The target was a VWFA domain-containing protein from Lachnospiraceae.

Target sequence: MDGLFQEMLGASNVDIDTNVDIVFAIDATESMQPLIDKVKSLTLSFREELEKGLKENRRIIKNLRIKVIVFRDYYVDDKYAMEESQFFILPEEKQEFYNFVSQIKAGGGGDEPESGLEALALALRSDFVKDGDKKRHVIVLFTDASAHPLEQQEDGVPSNYPSNMFKNLGDLYEAWGKGQDSLGSTRNLGVQMAKDAKRLVLFAPSMYPWGEMEYQLENTIRKDMDKGNGGRDLELDDVIALIANSIA

Starting minibinder sequence: EIIIDLSTMTRTQAKDSFDFVQIQLAEFIANGGKNGVPIRLREIDEDELTDVSVEEAYQRLQAYLNR

Predicted starting complex, target first:
């Protein structure tokens, strides 16, 4: 194997390039400041740490982008319920990534639940990379709380609630399972994740809907979080390892 | 494990969890009664979560939603 394989590679300098887009969906309600601080501390070195985590998986990142969605609770926080950045190109825009995360302050939200399902829906609709033979479209969601059922929108929503939101959890699950090809979001209006590229990483408690979601959605991994703990016990090495594993 | 805490869930959340439990019960039966998903459940007036089988979770959620 080694001799013939190396001879073929010597005749062609082919790199297997993977374009990686990551969307962080971060619960920024009052308890979550410890997690936000940890994410901030990771921003400037994120590409380097991720590449270290991928070294033994033989996956090479060609292009890396990261976007941040910050969520709280549409039903109590009004205009502060949801905020999202553009995709930052790493490492070139690591300072902009740092600056965005540095301005996040934990606050708002009532008692559970929070708008985590709305944040996930918006993450699914991100303008994920379509170019390249190998792609990864990764959503990483951080929360220490349960989520509002999507059906609650039927009882009335604030003016900043997204139009065309999924009506229920089943519709979101169906959209995840159907995916799209590389041609865009013509299926399930706005879902832009490619079927073979999609990955979901949940740092979330076993409560509705996150524990059940782990059993329902393919390409989904959940690391358990204690309710209301704000990620105090979450280690950054575990975050990087789990994200790297989802990309491999 | 799955946590179903009826003391904190809305009725709609409980309905979604019941749909999940229906799927898990059907799969459990299809697998010959093996490897049921681990569930802890609390009723509205109970103080603590308790371990329940997927069949017990189905029955308790069905009763709750029929109230």
């Amino acid at each position: 194997m080694d001799g013939l394989f190396q001879e073929m590679l010597g005749a062609s300098n082919v790199d297997i390039d993977t374009n990686v887009d990551i969307v962080f969906a971060i619960d920024a309600t009052e308890s979550m400041q410890p997690l936000i601080d940890k994410v901030k501390s990771l921003t400037l070195s994120f590409r380097e740490e991720l590449e270290k985590g991928l070294k033994e998986n033989r996956r090479i990142i060609k292009n890396l982008r990261i976007k941040v969605i910050v969520f709280r609770d549409y039903y109590v926080d009004d205009k502060y319920a949801m905020e999202e950045s553009q995709f930052f190109i790493l490492p070139e825009e690591k300072q902009e990534f740092y600056n965005f995360v540095s301005q996040i302050k934990a606050g708002g939200g009532g008692d559970e639940p929070e708008s985590g399902l709305e944040a996930l829906a918006l993450a699914l609709r991100s303008d994920f990379v379509k170019d390249g033979d190998k792609k990864r479209h990764v959503i990483v969601l951080f929360t220490d709380a349960s989520a509002h059922p999507l059906e609650q929108q039927e009882d009335g929503v604030p003016s900043n609630y997204p139009s065309n939101m999924f009506k229920n959890l089943g519709d979101l699950y169906e959209a995840w399972g159907k995916g799209q090809d590389s041609l865009g979001s013509t299926r399930n209006l706005g879902v832009q994740m490619a079927k073979d590229a999609k990955r979901l990483v949940l740092f979330a408690p076993s409560m509705y809907p996150w524990g059940e979601m782990e059993y329902q959605l393919e390409n989904t991994i959940r690391k358990d979080m204690d309710k209301g703990n704000g990620g105090r016990d979450l280690e950054l090495d575990d975050v990087i390892a789990l994200i790297a594993n989802s990309i491999a | 494990e799955i946590i179903i805490d009826l003391s904190t869930m809305t009725r709609t959340q409980a309905k979604d969890s019941f749909d999940f439990v229906q799927i898990q019960l059907a799969e459990f039966i299809a697998n010959g009664g093996k490897n049921g998903v681990p569930i802890r459940l609390r009723e509205i007036d109970e103080d603590e979560l308790t371990d329940v089988s997927v069949e017990e979770a189905y029955q308790r959620l069905q009763a709750y939603l029929n109230r």

All structures and effects of sequence changes described here were predicted computationally, not measured.

## Candidate 1: positions 3 and 38

The first candidate changed the binder's isoleucine 3 to tyrosine and proline 38 to phenylalanine. Ile3, on the first strand, rested against the target's Ser206 and Met207, while Pro38, in a loop, grazed target Tyr215. The pair was predicted to bind far worse than its parent, the starting design. No reliable bound arrangement emerged, and neither replacement could be blamed individually.

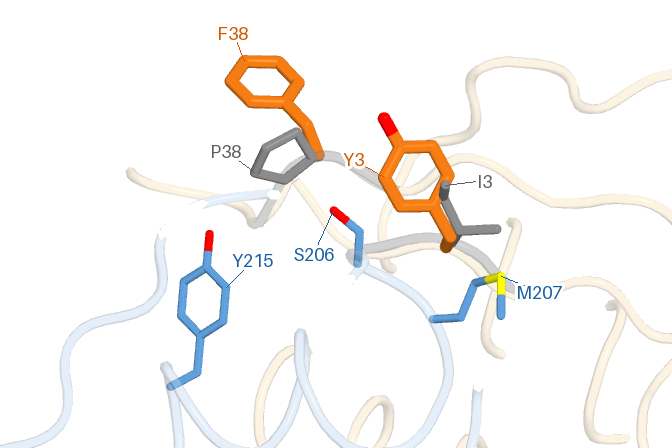
Isoleucine 3 to tyrosine and proline 38 to phenylalanine, overlaid on the parent's pose, with old side chains gray, new ones orange, and target Ser206, Met207 and Tyr215 blue. In every panel, a dashed line is a polar contact in that particular model; only those that persist from model to model count as bonds in the text.

## Candidate 2: positions 2 and 3

Isoleucine 2 to serine came with isoleucine 3 to aspartate. Ile2 lay against Gly211, Glu212 and Tyr215 on a target helix, and Ile3 against the target's Ser206 and Met207. The combination was computed to be highly unfavorable, and its placement was uncertain. Losing nonpolar cover over the helix may have mattered, though neither replacement was isolated here.

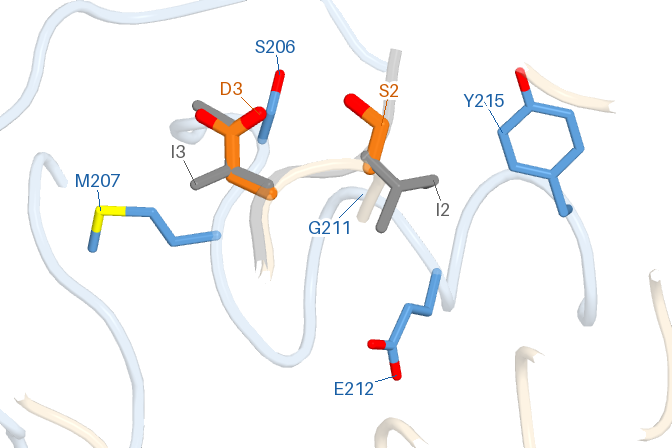
Isoleucine 2 to serine and isoleucine 3 to aspartate, overlaid near target Ser206, Met207, Gly211, Glu212 and Tyr215.

## Candidate 3: position 3

Isoleucine 3 to tyrosine was next tried alone, at the same spot beside target Ser206 and Met207. It was predicted to weaken binding sharply, leaving no dependable model of the complex. The bulky ring probably fitted poorly against this target loop, which could also account for the first candidate's result.

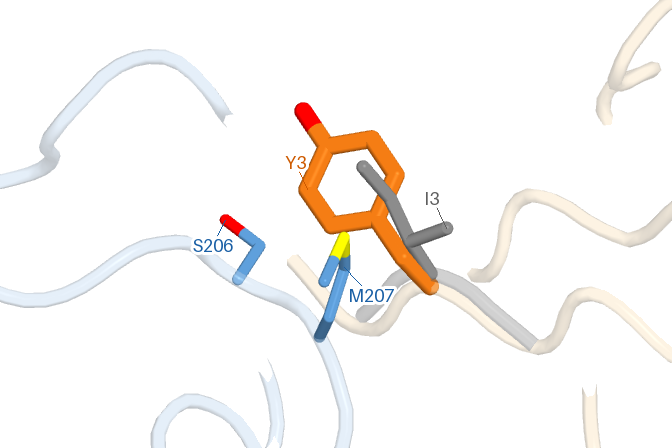
Isoleucine 3 to tyrosine, superimposed beside target Ser206 and Met207.

## Candidate 4: positions 16 and 20

Two replacements fell on the binder's first helix: aspartate 16 to tyrosine and phenylalanine 20 to isoleucine. Asp16 touched target Leu169 and hydrogen-bonded to target Tyr208, close to the like charge of Glu151. Phe20 leaned on the target's Glu212, Tyr215 and Gln216.

This candidate was expected to be a much weaker binder and could not be placed reliably. Removing the carboxylate, shrinking residue 20, or both may have outweighed any relief from charge repulsion.

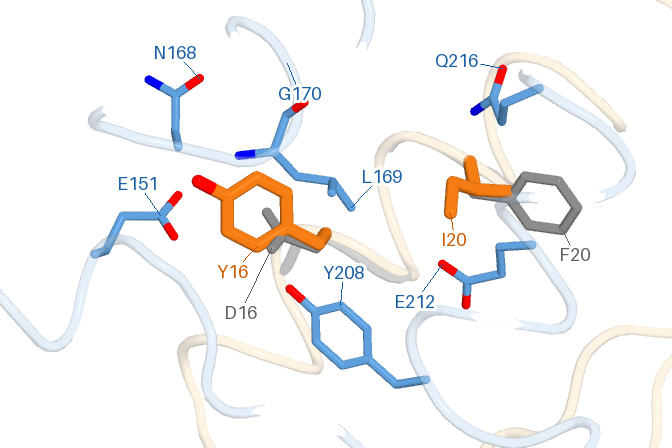
Aspartate 16 to tyrosine and phenylalanine 20 to isoleucine, overlaid near target Glu151, Leu169, Tyr208, Glu212 and Gln216.

## Candidate 5: position 1

Glutamate 1 to methionine altered the binder's N-terminal residue, whose backbone hydrogen-bonded to target Ser206. The replacement was predicted to strengthen binding greatly, and this candidate became the parent.

The backbone of Met1 bonded to target Tyr215 instead. Because this was a backbone contact, the side chain's role was probably indirect. Shedding a negative charge may have let the terminus settle better near a target helix carrying Glu212 and Glu214.

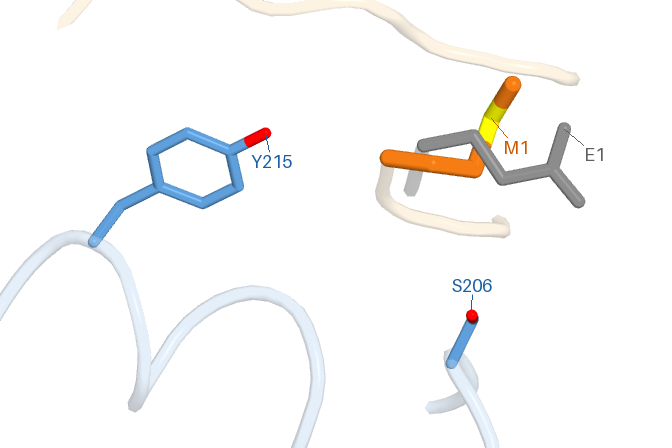
Glutamate 1 to methionine, with target Ser206 and Tyr215.

## Candidate 6: position 17

On the first helix, serine 17 to leucine replaced a hydrogen-bond partner of target Glu212. It was expected to reduce affinity severely relative to the new parent, and the binding geometry was unresolved. Leucine's side chain cannot donate a hydrogen bond, and it likely crowded the carboxylate with nonpolar bulk.

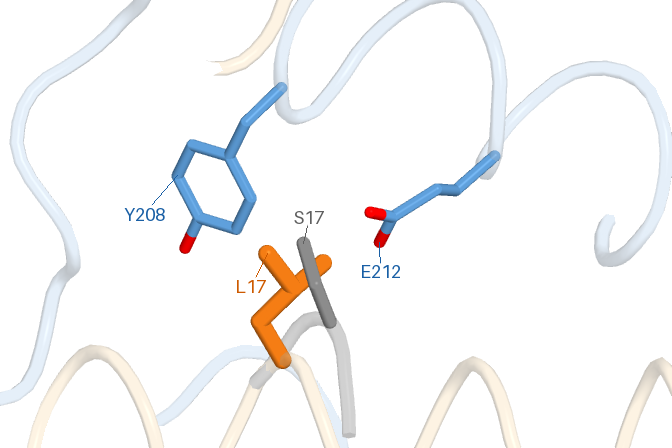
Serine 17 to leucine, superimposed beside target Tyr208 and Glu212.

## Candidate 7: positions 16 and 20

This candidate combined aspartate 16 to glutamate with phenylalanine 20 to threonine. In the parent, Asp16 bonded to target Tyr208, and Phe20 covered target Glu212, Tyr215 and Gln216. Together they were computed to be strongly unfavorable, yielding no trustworthy complex. The longer acid may have misaligned a hydrogen bond, or threonine may have left too much surface uncovered.

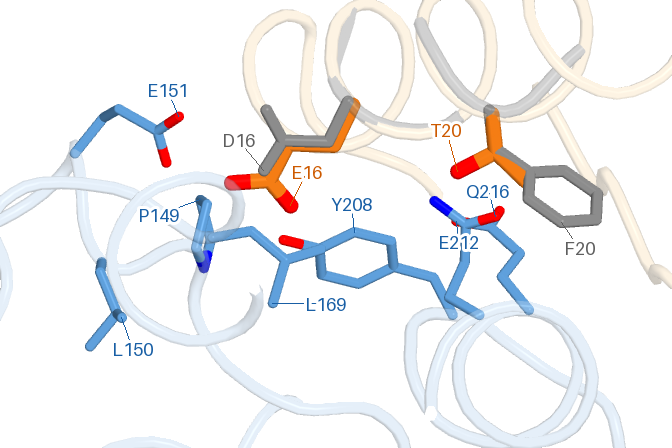
Aspartate 16 to glutamate and phenylalanine 20 to threonine, overlaid near target Glu151, Leu169, Tyr208, Glu212 and Gln216.

## Candidate 8: position 12

Threonine 12 to histidine affected a first-helix residue nestled against Pro149 and Glu151 in a target loop. The candidate was predicted to bind much worse. His12 still touched Glu151 but no longer Pro149, and the binder's Met1 lost its backbone bond to target Tyr215. The larger ring may have shifted the binder enough to disturb another part of the interface.

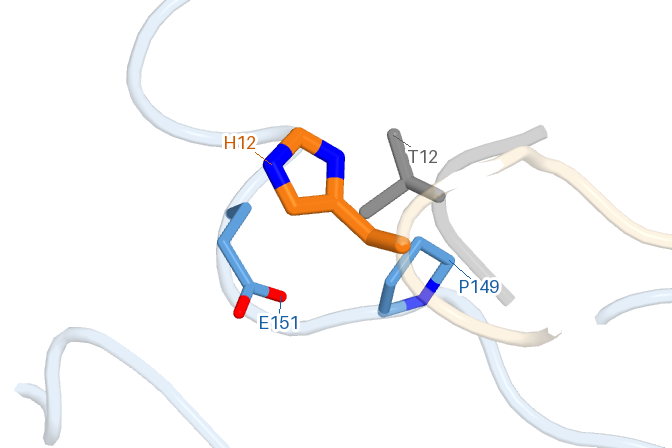
Threonine 12 to histidine, with target Pro149 and Glu151.

## Candidate 9: position 20

Phenylalanine 20 to serine changed only the residue lying across target Glu212, Tyr215 and Gln216. This was predicted to weaken binding drastically, and the binder found no convincing position. A small hydroxyl-bearing side chain presumably could not replace the ring's broad contact with the target helix.

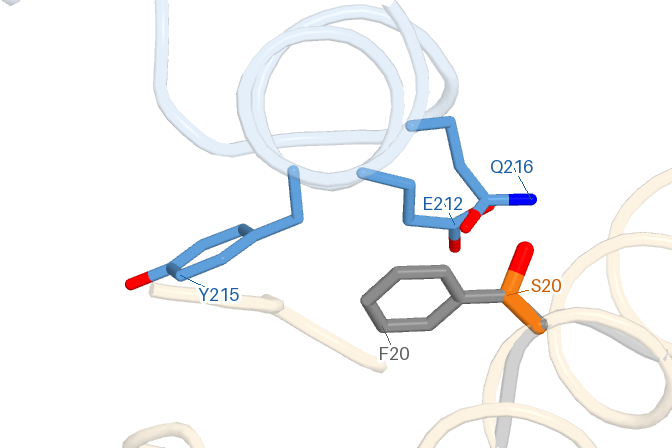
Phenylalanine 20 to serine, overlaid against target Glu212, Tyr215 and Gln216.

## Candidate 10: position 20

Phenylalanine 20 to isoleucine put a branched, nonpolar side chain at the same three target residues. The result was expected to be a far weaker binder, with no reliable contacts to inspect. Hydrophobicity alone was apparently insufficient, perhaps because isoleucine lacks phenylalanine's reach and flat face.

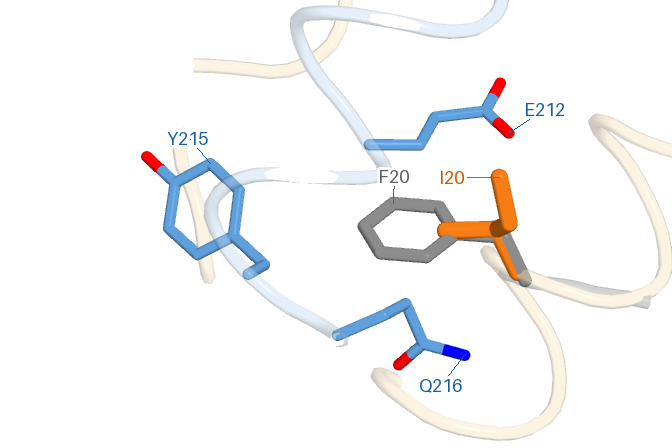
Phenylalanine 20 to isoleucine, superimposed beside target Glu212, Tyr215 and Gln216.

## Candidate 11: position 20

With phenylalanine 20 to histidine, a different aromatic ring replaced the one touching target Glu212, Tyr215 and Gln216. The replacement was computed to be very unfavorable, and the bound orientation was uncertain. Histidine is smaller and more polar, suggesting that this patch needed size and nonpolar character as well as flatness.

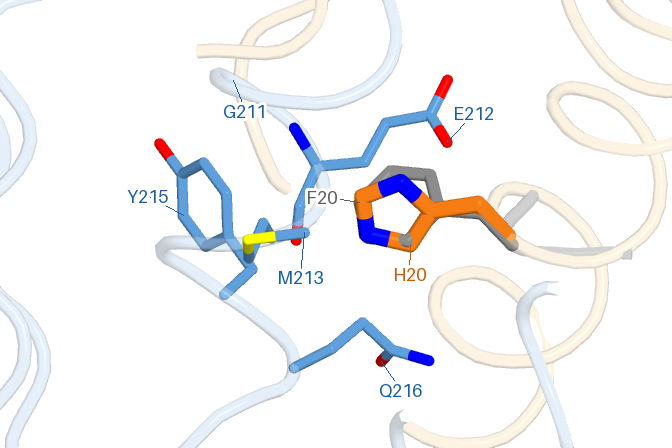
Phenylalanine 20 to histidine, overlaid near target Gly211, Glu212, Met213, Tyr215 and Gln216.

## Candidate 12: position 3

Isoleucine 3 to aspartate now appeared alone. In the parent, Ile3 touched target Ser206 and Met207 and shared a backbone-to-backbone hydrogen bond with Ser206. The replacement was expected to enhance affinity and was carried forward with Met1.

Asp3 kept the backbone bond and contact with Ser206 but let go of Met207, while the binder's Pro38 settled against target Tyr215. A short polar side chain plausibly suited the serine beside it. This also cast suspicion on Ser2 in the second candidate, although that design had a different parent.

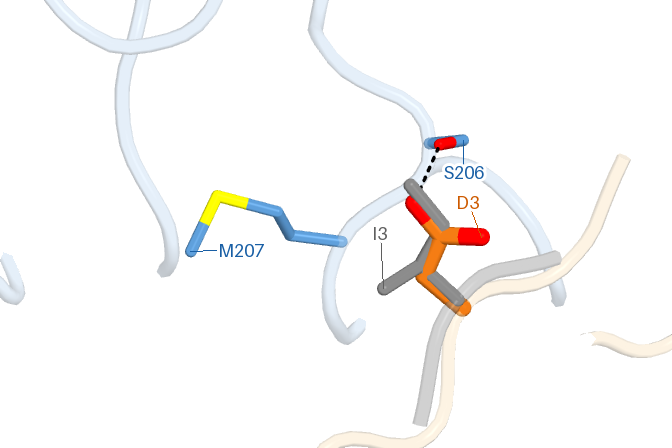
Isoleucine 3 to aspartate, with target Ser206 and Met207.

## Candidate 13: position 20

Phenylalanine 20 to lysine introduced a positive charge where the ring met target Glu212, Tyr215 and Gln216. This candidate was predicted to bind far worse than the updated parent and gave no credible complex. Any attraction to Glu212 seemingly could not compensate for trading a rigid nonpolar ring for a flexible chain.

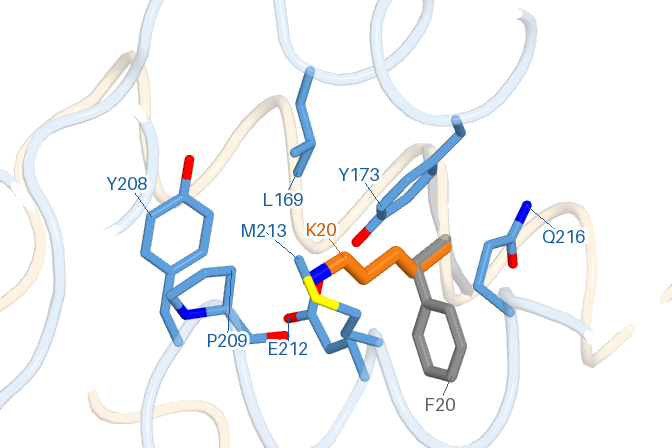
Phenylalanine 20 to lysine, overlaid near target Leu169, Tyr208, Glu212 and Gln216.

## Candidate 14: positions 17 and 40

Serine 17 to glutamine was paired with arginine 40 to asparagine. Ser17 hydrogen-bonded to target Glu212, whereas Arg40, on the second strand, only brushed target Ser206. The pair was expected to reduce affinity greatly, and its contacts could not be assigned. Glutamine can donate hydrogen bonds but may have been too long here, though a cost from Asn40 could not be excluded.

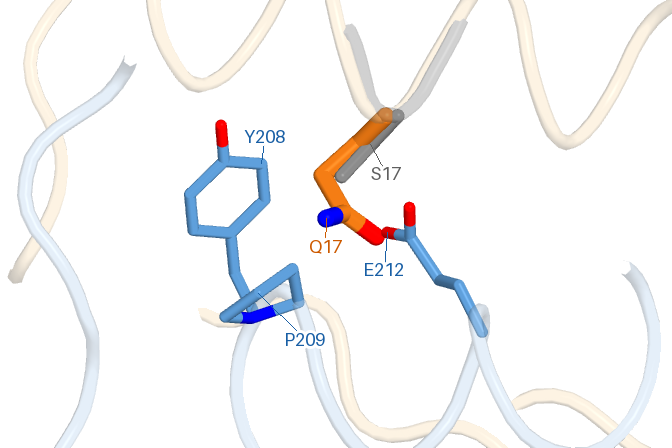
Serine 17 to glutamine, superimposed beside target Tyr208, Pro209 and Glu212.

## Candidate 15: positions 23 and 24

Farther along the first helix came isoleucine 23 to threonine and glutamine 24 to aspartate. Both old residues lightly touched target Gln216, and Gln24 also skimmed target Tyr215. The candidate was predicted to bind worse, by less than the earlier losses.

Neither new residue held a steady target contact, and the binder's Pro38 no longer rested on Tyr215. Both replacements tend to favor helices less, which may have loosened this edge of the interface.

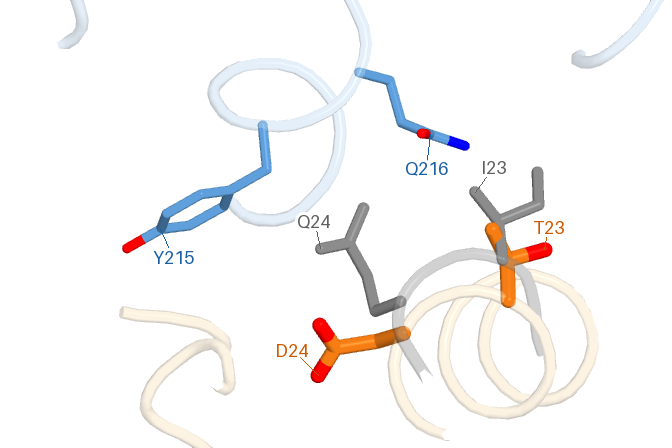
Isoleucine 23 to threonine and glutamine 24 to aspartate, with target Tyr215 and Gln216.

## Candidate 16: position 9

Methionine 9 to histidine changed a binder loop residue that pressed against target Tyr208. It was computed to be highly unfavorable, with no well-defined binding mode. Methionine's flexible, nonpolar chain probably conformed to the tyrosine ring in a way that the stiffer, more polar histidine could not.

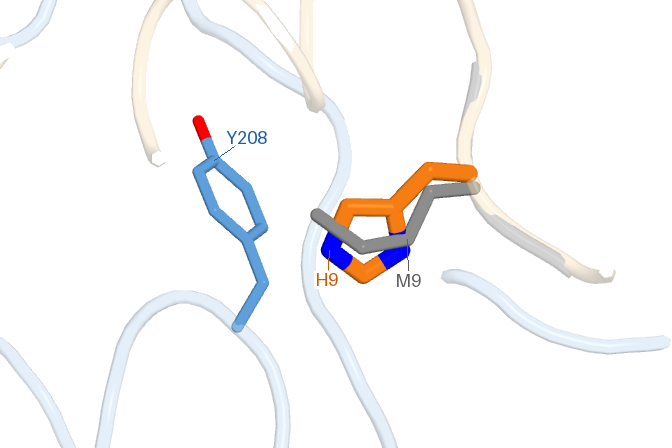
Methionine 9 to histidine, overlaid beside target Tyr208.

## Candidate 17: positions 2 and 67

Isoleucine 2 to valine came with arginine 67 to glutamine. Ile2 sat against target Gly211, Glu212 and Tyr215, while the C-terminal Arg67 had no lasting target contact. The pair was predicted to strengthen binding, and both replacements were kept.

Val2 touched the same target residues, Gln67 stayed uninvolved, and the binder's Gln24 gained a hydrogen bond to target Gln216. The smaller valine may have allowed a closer fit, but its effect could not be separated from removing the charge at position 67.

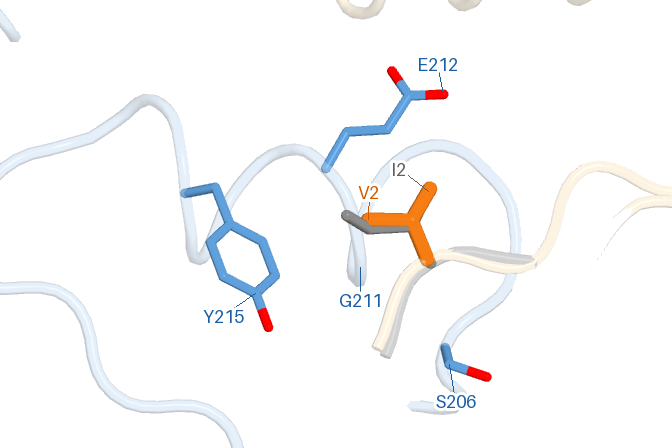
Isoleucine 2 to valine, with target Ser206, Gly211, Glu212 and Tyr215.

## What the target wants

Candidate 17 was the best overall and was expected to be a much stronger binder than the starting design. It carried Met1, Val2, Asp3 and Gln67.

Final sequence: MVDIDLSTMTRTQAKDSFDFVQIQLAEFIANGGKNGVPIRLREIDEDELTDVSVEEAYQRLQAYLNQ

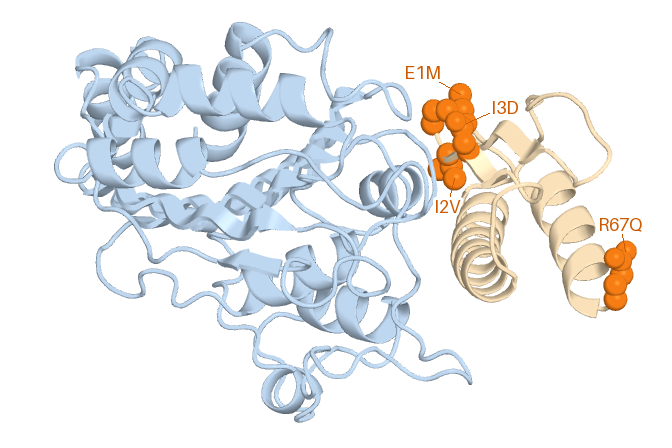
The final complex, with the target pale blue, the binder pale orange and side chains that differ from the start as orange spheres.

The predictions favored a binder whose first helix kept Phe20 across target Glu212, Tyr215 and Gln216, a small hydrogen-bond donor at 17 for Glu212, and a compact threonine at 12 against target Pro149 and Glu151. Target Tyr208 was met by the binder's flexible, nonpolar Met9, along with Asp16 and Gln13, the latter also bonding to target Ser146 and Ala147. Asp16 was never varied alone and Gln13 never at all, so their requirements remained open.

At the binder's N-terminus, the predictions preferred methionine over glutamate at 1, a branched nonpolar residue at 2 against the target helix, and a short, polar aspartate at 3, hydrogen-bonded to target Ser206. The binder's Gln24, Val37 and Pro38 completed the contacts around target Tyr215 and Gln216.

The replacements to avoid, by these predictions, were serine, isoleucine, histidine or lysine at 20, leucine at 17, histidine at 9 or 12, and tyrosine at 3.